Mutating a minibinder against a gamma-glutamylcyclotransferase AIG2-like protein

A serine surrounded by tyrosines marks this site, and the tail of the starting binder hydrogen-bonds to it. The target is a gamma-glutamylcyclotransferase AIG2-like domain-containing protein from Rhodobacterales, possibly just one domain of it. The 64-residue minibinder meets it with two helices and that C-terminal tail. Every structure and every statement about binding here comes from prediction, not measurement.

Target: MTNFFGYGSLVNLKTHKYLNPHPTEIEGWKREWVSSSIHNIAFLSVIPCNFTILQGMRASTKNIGWHALDSRETGYKRHDLPQYGMQMYIGDPAYIDKNIKKPILLSYLDCVIQGFYQHFGREGVAAFFQTTNNWDHPILDDRNSPQYPRSTILSENELNLVNKHLENL

Starting binder: MKRFSEMNPSEQLKAVIQAAFDFQAIAFNSDRFTDEEIDATLVALYEKERELRKELGLPTIGLH

This is the structural model for those sequences.
């Protein structure tokens, strides 16, 4: 079995049933919004960043389950974290357009923040915003017709928490 | 709307996503399936998801 480290939607256990999920953290990486080269959306990736603590979710695949997870994470490449015994997905440069700020899907952001709230609480949501770069992308409110395939239903408290942080951007 | 063939593409997409999640819950927590069966089933469901998303004009890349 090999462990993965999720820093976005994989933190939300409503999106998968991989084995032995455990909240954890790594040092030396920061999340960033990047624009898709093939779609009019932004997605989360990571970049090296000294002295940064990045919260996330550790979980395990079965022996050959990486093929299926790779298929779910089309547009990313696996990156080894040997000091942690984990691998993580980094946005594939072929799928990133550095020249334009494409919109963040709110249904996607909702799903990610719900995961952080569930596993790290309000402090973890604040840390998510503090450890994520490139908030200068527009936000597309698709809550009424979600474009994100693994969108989730948020409680009133969760919606209020997301909205409050977005107002402070 | 009960049968998959009677669903519109948007309903089919939701059904395929739910099927992949439900299959994971069963397959990862039991010995009912070999690793090869699990892999093939999930890959097939994710490929169908991407086909439906393409038909609907939705993003087809992973949003990690």
């Amino acid at each position: 079995m090999t462990n993965f480290f999720g820093y976005g939607s994989l933190v939300n256990l409503k999106t998968h049933k991989y084995l032995n999920p455990h909240p954890t953290e790594i040092e030396g990486w920061k999340r960033e919004w990047v624009s898709s080269s093939i779609h009019n959306i932004a997605f989360l990736s990571v970049i090296p960043c000294n002295f940064t603590i990045l919260q996330g979710m550790r979980a395990s695949t079965k022996n050959i389950g990486w093929h299926a997870l790779d298929s779910r994470e089309t547009g990313y490449k696996r990156h080894d974290l040997p000091q942690y015994g984990m691998q993580m997905y980094i946005g594939d440069p072929a799928y990133i357009d550095k020249n334009i700020k494409k919109p963040i899907l709110l249904s996607y952001l909702d799903c990610v923040i719900q995961g952080f709230y569930q596993h790290f609480g309000r402090e973890g949501v604040a840390a998510f915003f503090q450890t994520t770069n490139n908030w200068d992308h527009p936000i597309l409110d698709d809550r009424n017709s979600p474009q994100y395939p693994r969108s989730t239903i948020l409680s009133e408290n969760e919606l209020n928490l997301v909205n409050k942080h977005l107002e402070n951007l | 709307m009960k049968r998959f063939s009677e669903m519109n593409p948007s309903e089919q997409l939701k059904a395929v996503i739910q099927a992949a999640f439900d299959f994971q819950a069963i397959a990862f927590n039991s010995d009912r399936f070999t690793d090869e069966e699990i892999d093939a089933t999930l890959v097939a469901l994710y490929e169908k998801e991407r086909e439906l998303r393409k038909e609907l004009g939705l993003p087809t890349i992973g949003l990690h």

Each variant is made from the reference, the best design so far, and compared with it. Mutated residues belong to the binder, and the partners they contact belong to the target.

1. Phe21 goes to Trp, Glu36 to Asp and Leu63 to Asn. Phe21 lies along target Lys14 to Lys17, Glu36 touches Ile64, and Leu63 sits among Ile41, Tyr108 and Tyr148. Predicted binding is much weaker. Trp21 hydrogen-bonds to the Lys14 backbone but leaves Thr15 and His16, Asp36 has no lasting partner, and Asn63 turns toward Arg72. Losing nonpolar packing at 63 probably contributes.

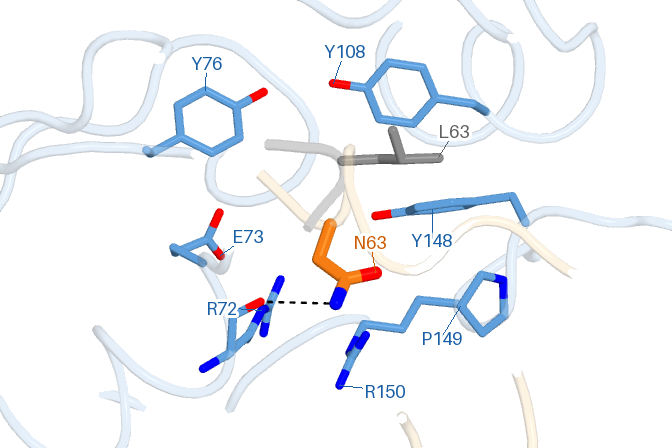
Binder Leu63 to Asn, with the old side chain gray, the new one orange, and target residues including Arg72, Tyr108 and Tyr148 blue. Each close-up shows one of several predicted models, with close polar atoms joined by dashes; only those that persist from model to model count as bonds in the text.

2. Leu58 and Leu63, both in the tail, go to Ala. Leu58 rests on target Gln147, and Leu63 fills the pocket beside Ile41. Computed binding goes down sharply. Ala58 only grazes His39, while Ala63 loses Ile41 and the backbone hydrogen bond to Tyr148. A methyl group seems too small to replace leucine at one or both sites.

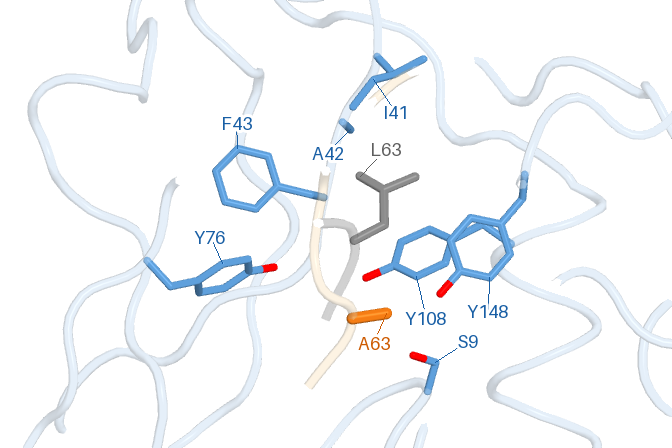
Binder Leu63 to Ala, near target Ser9, Ile41, Tyr108 and Tyr148.

3. In the first helix, Gln24 goes to Glu and Phe28 to His. Gln24 hydrogen-bonds to the target Lys17 backbone, and Phe28 touches Lys17, Tyr18 and Lys62. Predicted binding is improved, and this variant becomes the reference. Glu24 keeps the hydrogen bond and adds a salt bridge to Arg72, while His28 bonds to the backbones of Lys17 and Leu19. Binder Tyr46 also gains a hydrogen bond to target Tyr18. Better polar pairing is the likely reason, though neither mutation is tested alone.

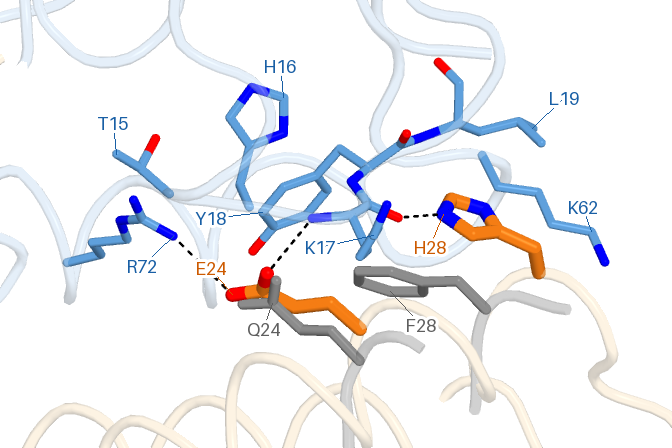
Binder Gln24 to Glu and Phe28 to His, with target Lys17, Tyr18, Leu19 and Arg72.

4. Phe21 goes to Lys, Glu24 to Asp and Leu63 to Ala. The old residues respectively cover target Lys14 to Lys17, pair with Arg72 and fill the Ile41 pocket. The predicted effect is strongly negative. The binder cannot be placed reliably, so its contacts are unknown. Plausibly the target's lysines repel Lys21, Asp24 falls short of Arg72, and Ala63 underfills the pocket.

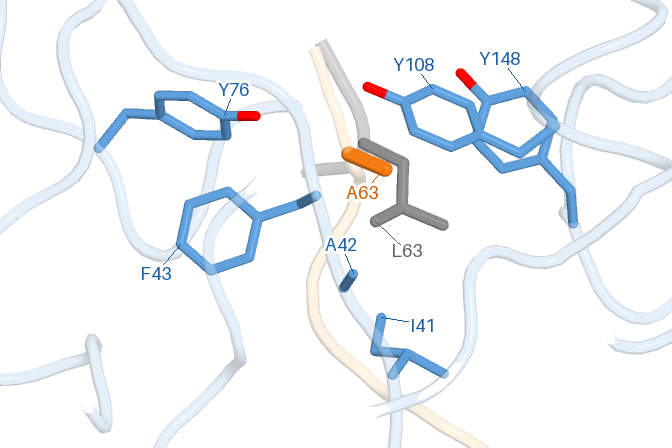
Binder Leu63 to Ala, beside target Ile41, Phe43, Tyr108 and Tyr148.

5. Leu13 goes to Lys and Ile61 to Phe. Leu13 just brushes target Pro149, while Ile61 lies against target Ile38, His39, Phe43 and Tyr95. Predicted binding is greatly reduced. No trustworthy arrangement of the complex emerges. Lys13 may bring positive charge too near target Arg150 or disturb the binder's own packing, but Phe61 could also contribute.

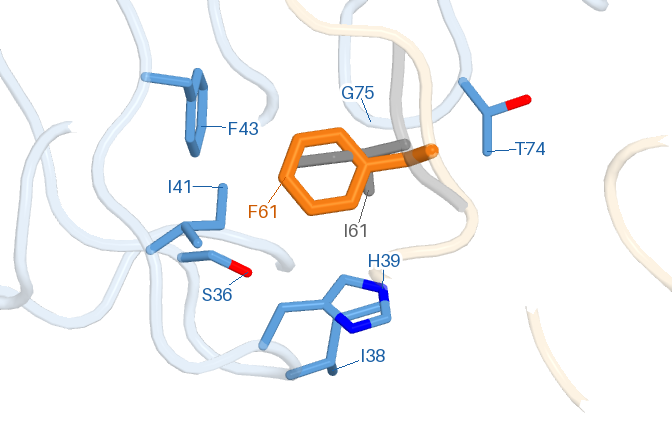
Binder Ile61 to Phe, with target Ile38, His39 and Phe43.

6. Arg53 goes to Pro and Leu63 to Gln. Arg53 touches target Pro149, close to the like-charged Arg150, and Leu63 contacts Ile41, Phe43, Tyr108 and Tyr148. The pair is computed to be unfavorable. Pro53 makes no stable contact, and Gln63 leaves the pocket for Arg72, its backbone bonding to Arg150. Proline may strain the second helix, and an amide probably suits the pocket poorly.

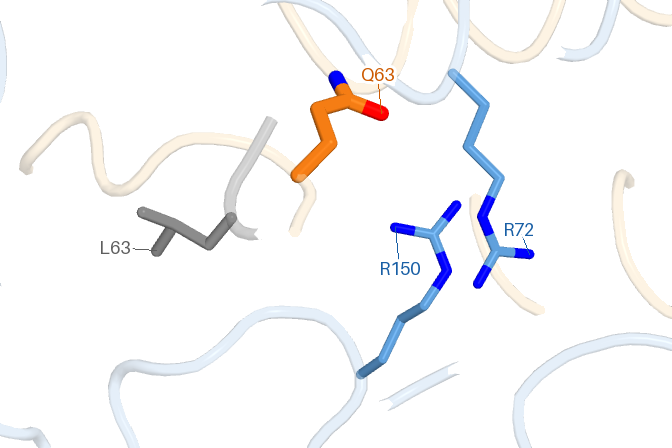
Binder Leu63 to Gln near target Arg72 and Arg150, with the old binder laid onto the new pose.

7. Leu58 goes to Ile and Leu63 to Phe. The first leucine touches target Gln147, and the second occupies the Ile41 pocket. Predicted binding is about unchanged, so the reference stands. Ile58 moves to Pro149, and Phe63 stays in the pocket, also reaching Leu105 and Pro149. Binder Ile61 loses target Ile38, His39 and Tyr95, which may offset the ring's extra packing.

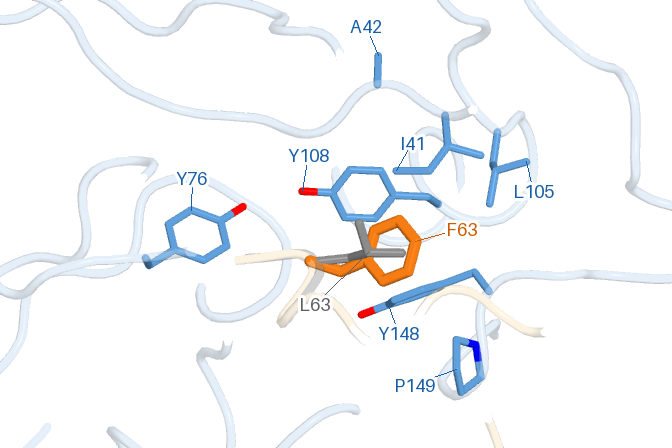
Binder Leu63 to Phe, among target Ile41, Leu105, Tyr108 and Tyr148.

8. Ala25 goes to Leu, Tyr46 to Pro and Arg53 to Tyr. Ala25 touches target Lys17, Arg53 touches Pro149, and Tyr46 hydrogen-bonds to Tyr18 while lying on Ala68 and Arg72. Computed binding falls steeply. The model finds no dependable placement. Pro46 is a likely culprit, since proline removes the ring and lacks the backbone NH that a helix needs.

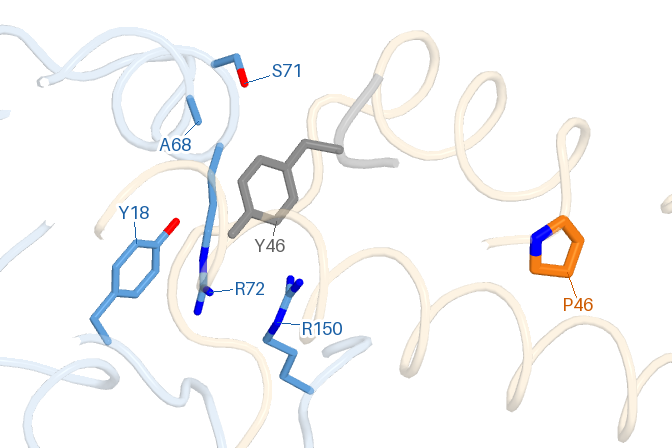
Binder Tyr46 to Pro near target Tyr18, Ala68 and Arg72, with the variant laid onto the earlier design's pose.

9. Ala27 goes to Leu and Asp39 to Asn. Ala27 scarcely reaches target Lys62, and Asp39 hydrogen-bonds to His67 and the Ala68 backbone. The predicted effect is roughly neutral, and neither mutation is kept. Leu27 gains Tyr18, Leu19 and Ile64, but binder His28 loses Tyr18, and Asn39 gives up His67. These exchanges may cancel.

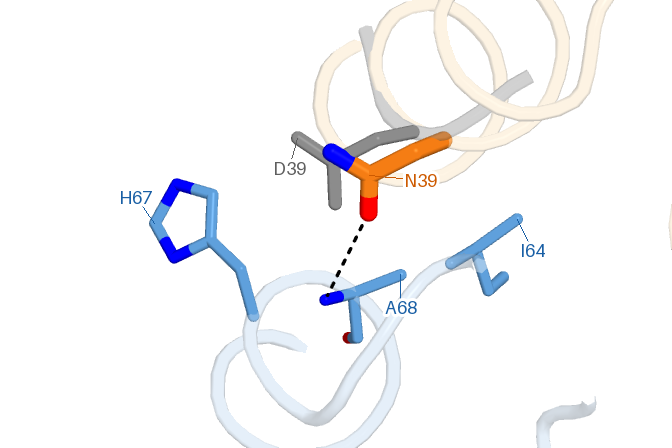
Binder Asp39 to Asn, with target Ile64, His67 and Ala68.

10. His28 goes to Asp and Ile61 to Tyr. His28 bonds to the target backbone at Lys17 and Leu19, and Ile61 covers the patch around His39 and Phe43. Computed binding holds about level, leaving the reference in place. Asp28 loses those bonds but touches Leu19 and Lys62, and Tyr61 meets target Ile38, His39 and Thr74. The His28 hydrogen bonds appear dispensable, and position 61 seems able to take a ring.

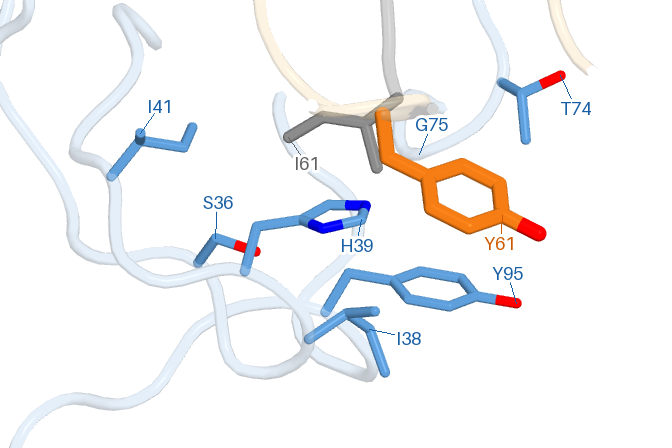
Binder Ile61 to Tyr, beside target Ile38, His39 and Thr74.

11. Ile61 goes to Gly and His64 to Asn. Ile61 lies on the target's His39 patch, and His64 nestles among Tyr7, Leu10, Tyr76 and Tyr89. Predicted binding is essentially unchanged, and the variant is set aside. Gly61 makes only glancing contact, while Asn64 retains backbone hydrogen bonds to Ser9, Tyr76 and Tyr108. The tail's backbone may matter more than these two side chains.

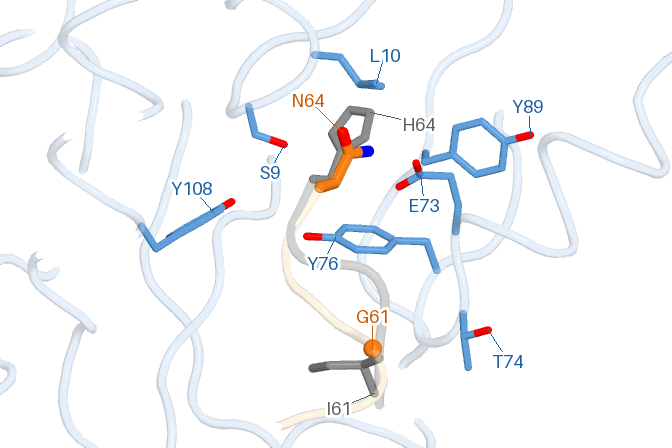
Binder His64 to Asn and Ile61 to Gly, with target Ser9, Leu10, Thr74 and Tyr76.

12. Leu13 goes to Tyr and Thr60 to Gln. Leu13 skims target Pro149, and Thr60 hydrogen-bonds to His39 through backbone and side chain. This variant is computed to be highly unfavorable. Tyr13 settles on Pro149, Gln60 loses the side-chain bond, and binder Ile17 leaves target Arg150. These modest shifts hardly explain the size of the drop; Leu13 may support the binder's fold.

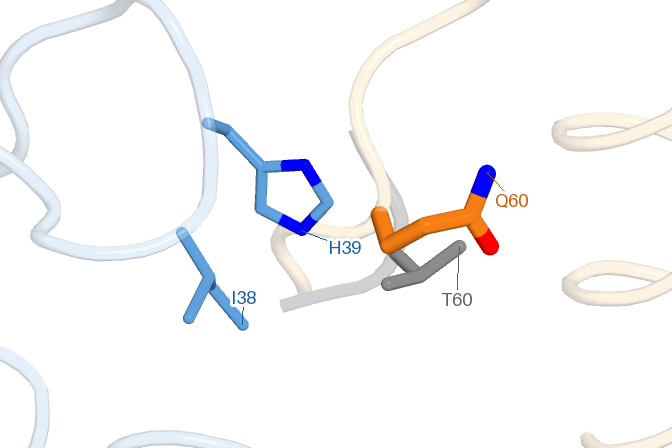
Binder Thr60 to Gln, next to target Ile38 and His39.

13. Ala25 goes to Trp, Asp39 to Gln and Leu63 to Met. Ala25 touches target Lys17, Asp39 bonds to His67 and Ala68, and Leu63 fills the Ile41 pocket. Predicted binding is stronger, and all three mutations enter the reference. Trp25 lies on Lys17, Gln39 bonds to the His67 backbone, and Met63 keeps Ile41, Tyr108 and Tyr148. The indole may cover more of the lysine, or flexible methionine may seat the tail better, as binder His64 gains a hydrogen bond to target Tyr7.

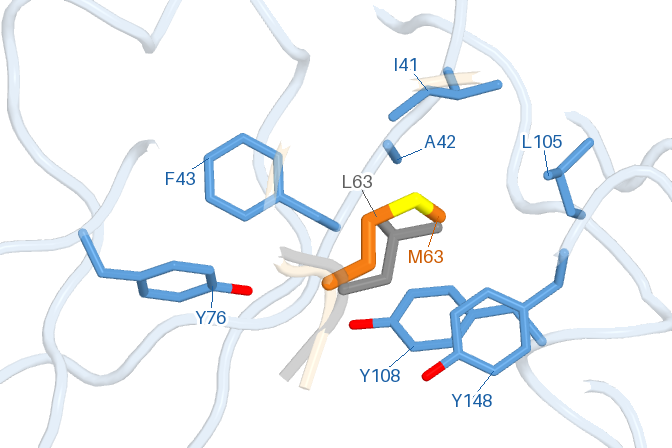
Binder Leu63 to Met, among target Ile41, Tyr108 and Tyr148.

14. Gln39 goes back to Asp, and Thr60 to Ile. Gln39 bonds to the target His67 backbone, and Thr60 to His39. Computed binding barely moves, so the reference stays. Asp39 recovers its earlier hydrogen bonds, and Ile60 holds His39 through its backbone alone. Unless the effects cancel, neither Gln39 nor the Thr60 hydroxyl adds much.

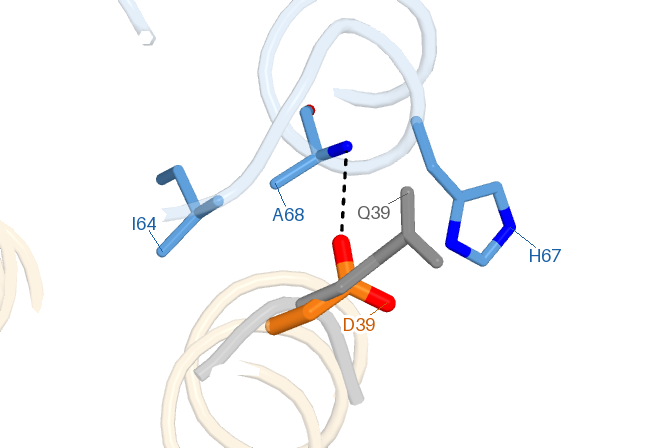
Binder Gln39 to Asp, with target Ile64, His67 and Ala68.

15. Phe21 goes to Tyr, and Arg50 and Arg53 to Lys. Phe21 spans target Lys14 to Lys17, Arg50 bonds to the Ser71 backbone, and Arg53 touches Pro149. The predicted effect is negligible, and nothing is carried forward. The new residues keep these contacts, Lys50 adds a bond to Thr74, and Lys53 still faces the positive Arg150. Similar chemistry probably explains the similar result.

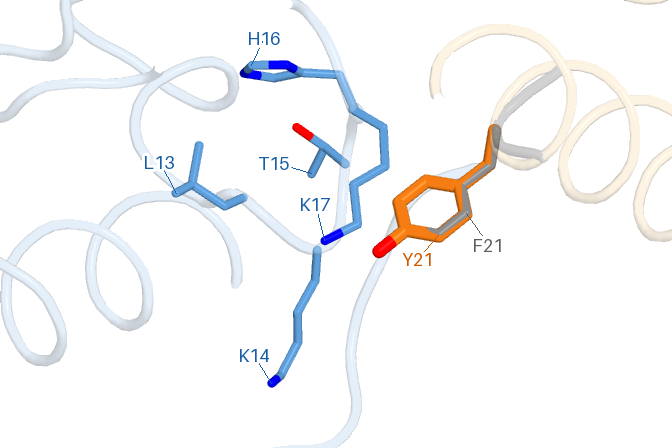
Binder Phe21 to Tyr, along target Lys14, Thr15, His16 and Lys17.

16. Phe21 goes to Leu and binder Ile38 to Ser. Phe21 covers target Lys14 to Lys17, and Ile38 touches Ile64. Computed binding goes up, making this the reference. Leu21 contacts just Thr15 and His16, and Ser38 still meets Ile64. Binder His28 gains target Ile64, binder Leu58 gains Pro149, and binder Arg50 adds a bond to the Ser71 side chain. Smaller residues may let the helices settle better, but the contacts do not show which mutation is responsible.

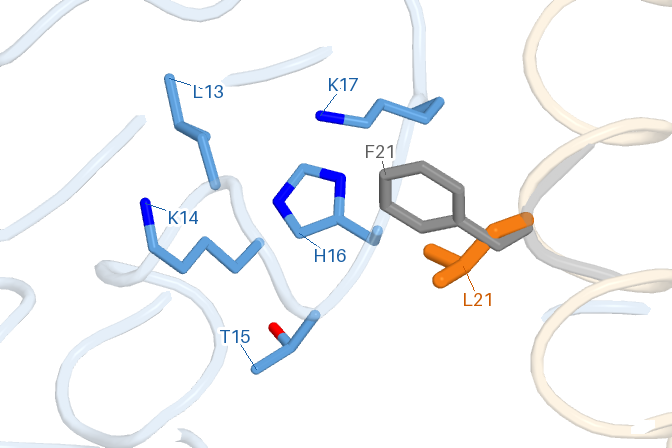
Binder Phe21 to Leu, along target Lys14, Thr15, His16 and Lys17.

Variant 16 is the best design overall, with a confidently modelled interface and predicted binding far stronger than at the start. It carries Phe21 to Leu, Gln24 to Glu, Ala25 to Trp, Phe28 to His, Ile38 to Ser, Asp39 to Gln and Leu63 to Met.

Final binder: MKRFSEMNPSEQLKAVIQAALDFEWIAHNSDRFTDEESQATLVALYEKERELRKELGLPTIGMH

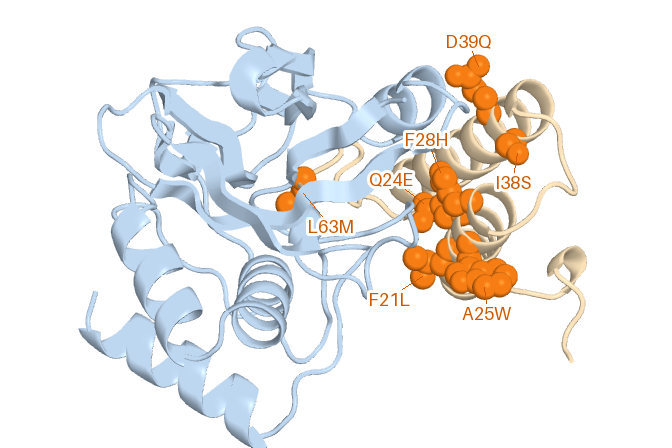
The final complex, with the target pale blue, the binder pale orange, and side chains that differ from the start as orange spheres.

Because mutations always come in groups, preferences at single positions are inferences. The predictions favor a tail whose backbone hydrogen-bonds to target Ser9, His39, Thr74 and Tyr76, with a sizeable nonpolar residue at binder 63 (Met, Leu or Phe) against Ile41, Tyr108 and Tyr148. On the first helix they favor Glu24 paired with target Arg72, Leu, Phe or Tyr at 21, and possibly Trp25 over target Lys17. On the second, the best design keeps Tyr46 against target Tyr18 and Arg72, Glu49 paired with Arg150, and Arg50 bonded to Ser71, though Glu49 is never varied. Binder positions 28, 39, 61 and 64 accept some substitution. The predictions disfavor variants with Ala or an amide at 63, proline in the second helix, Trp or Lys at 21, or Lys or Tyr in place of binder Leu13.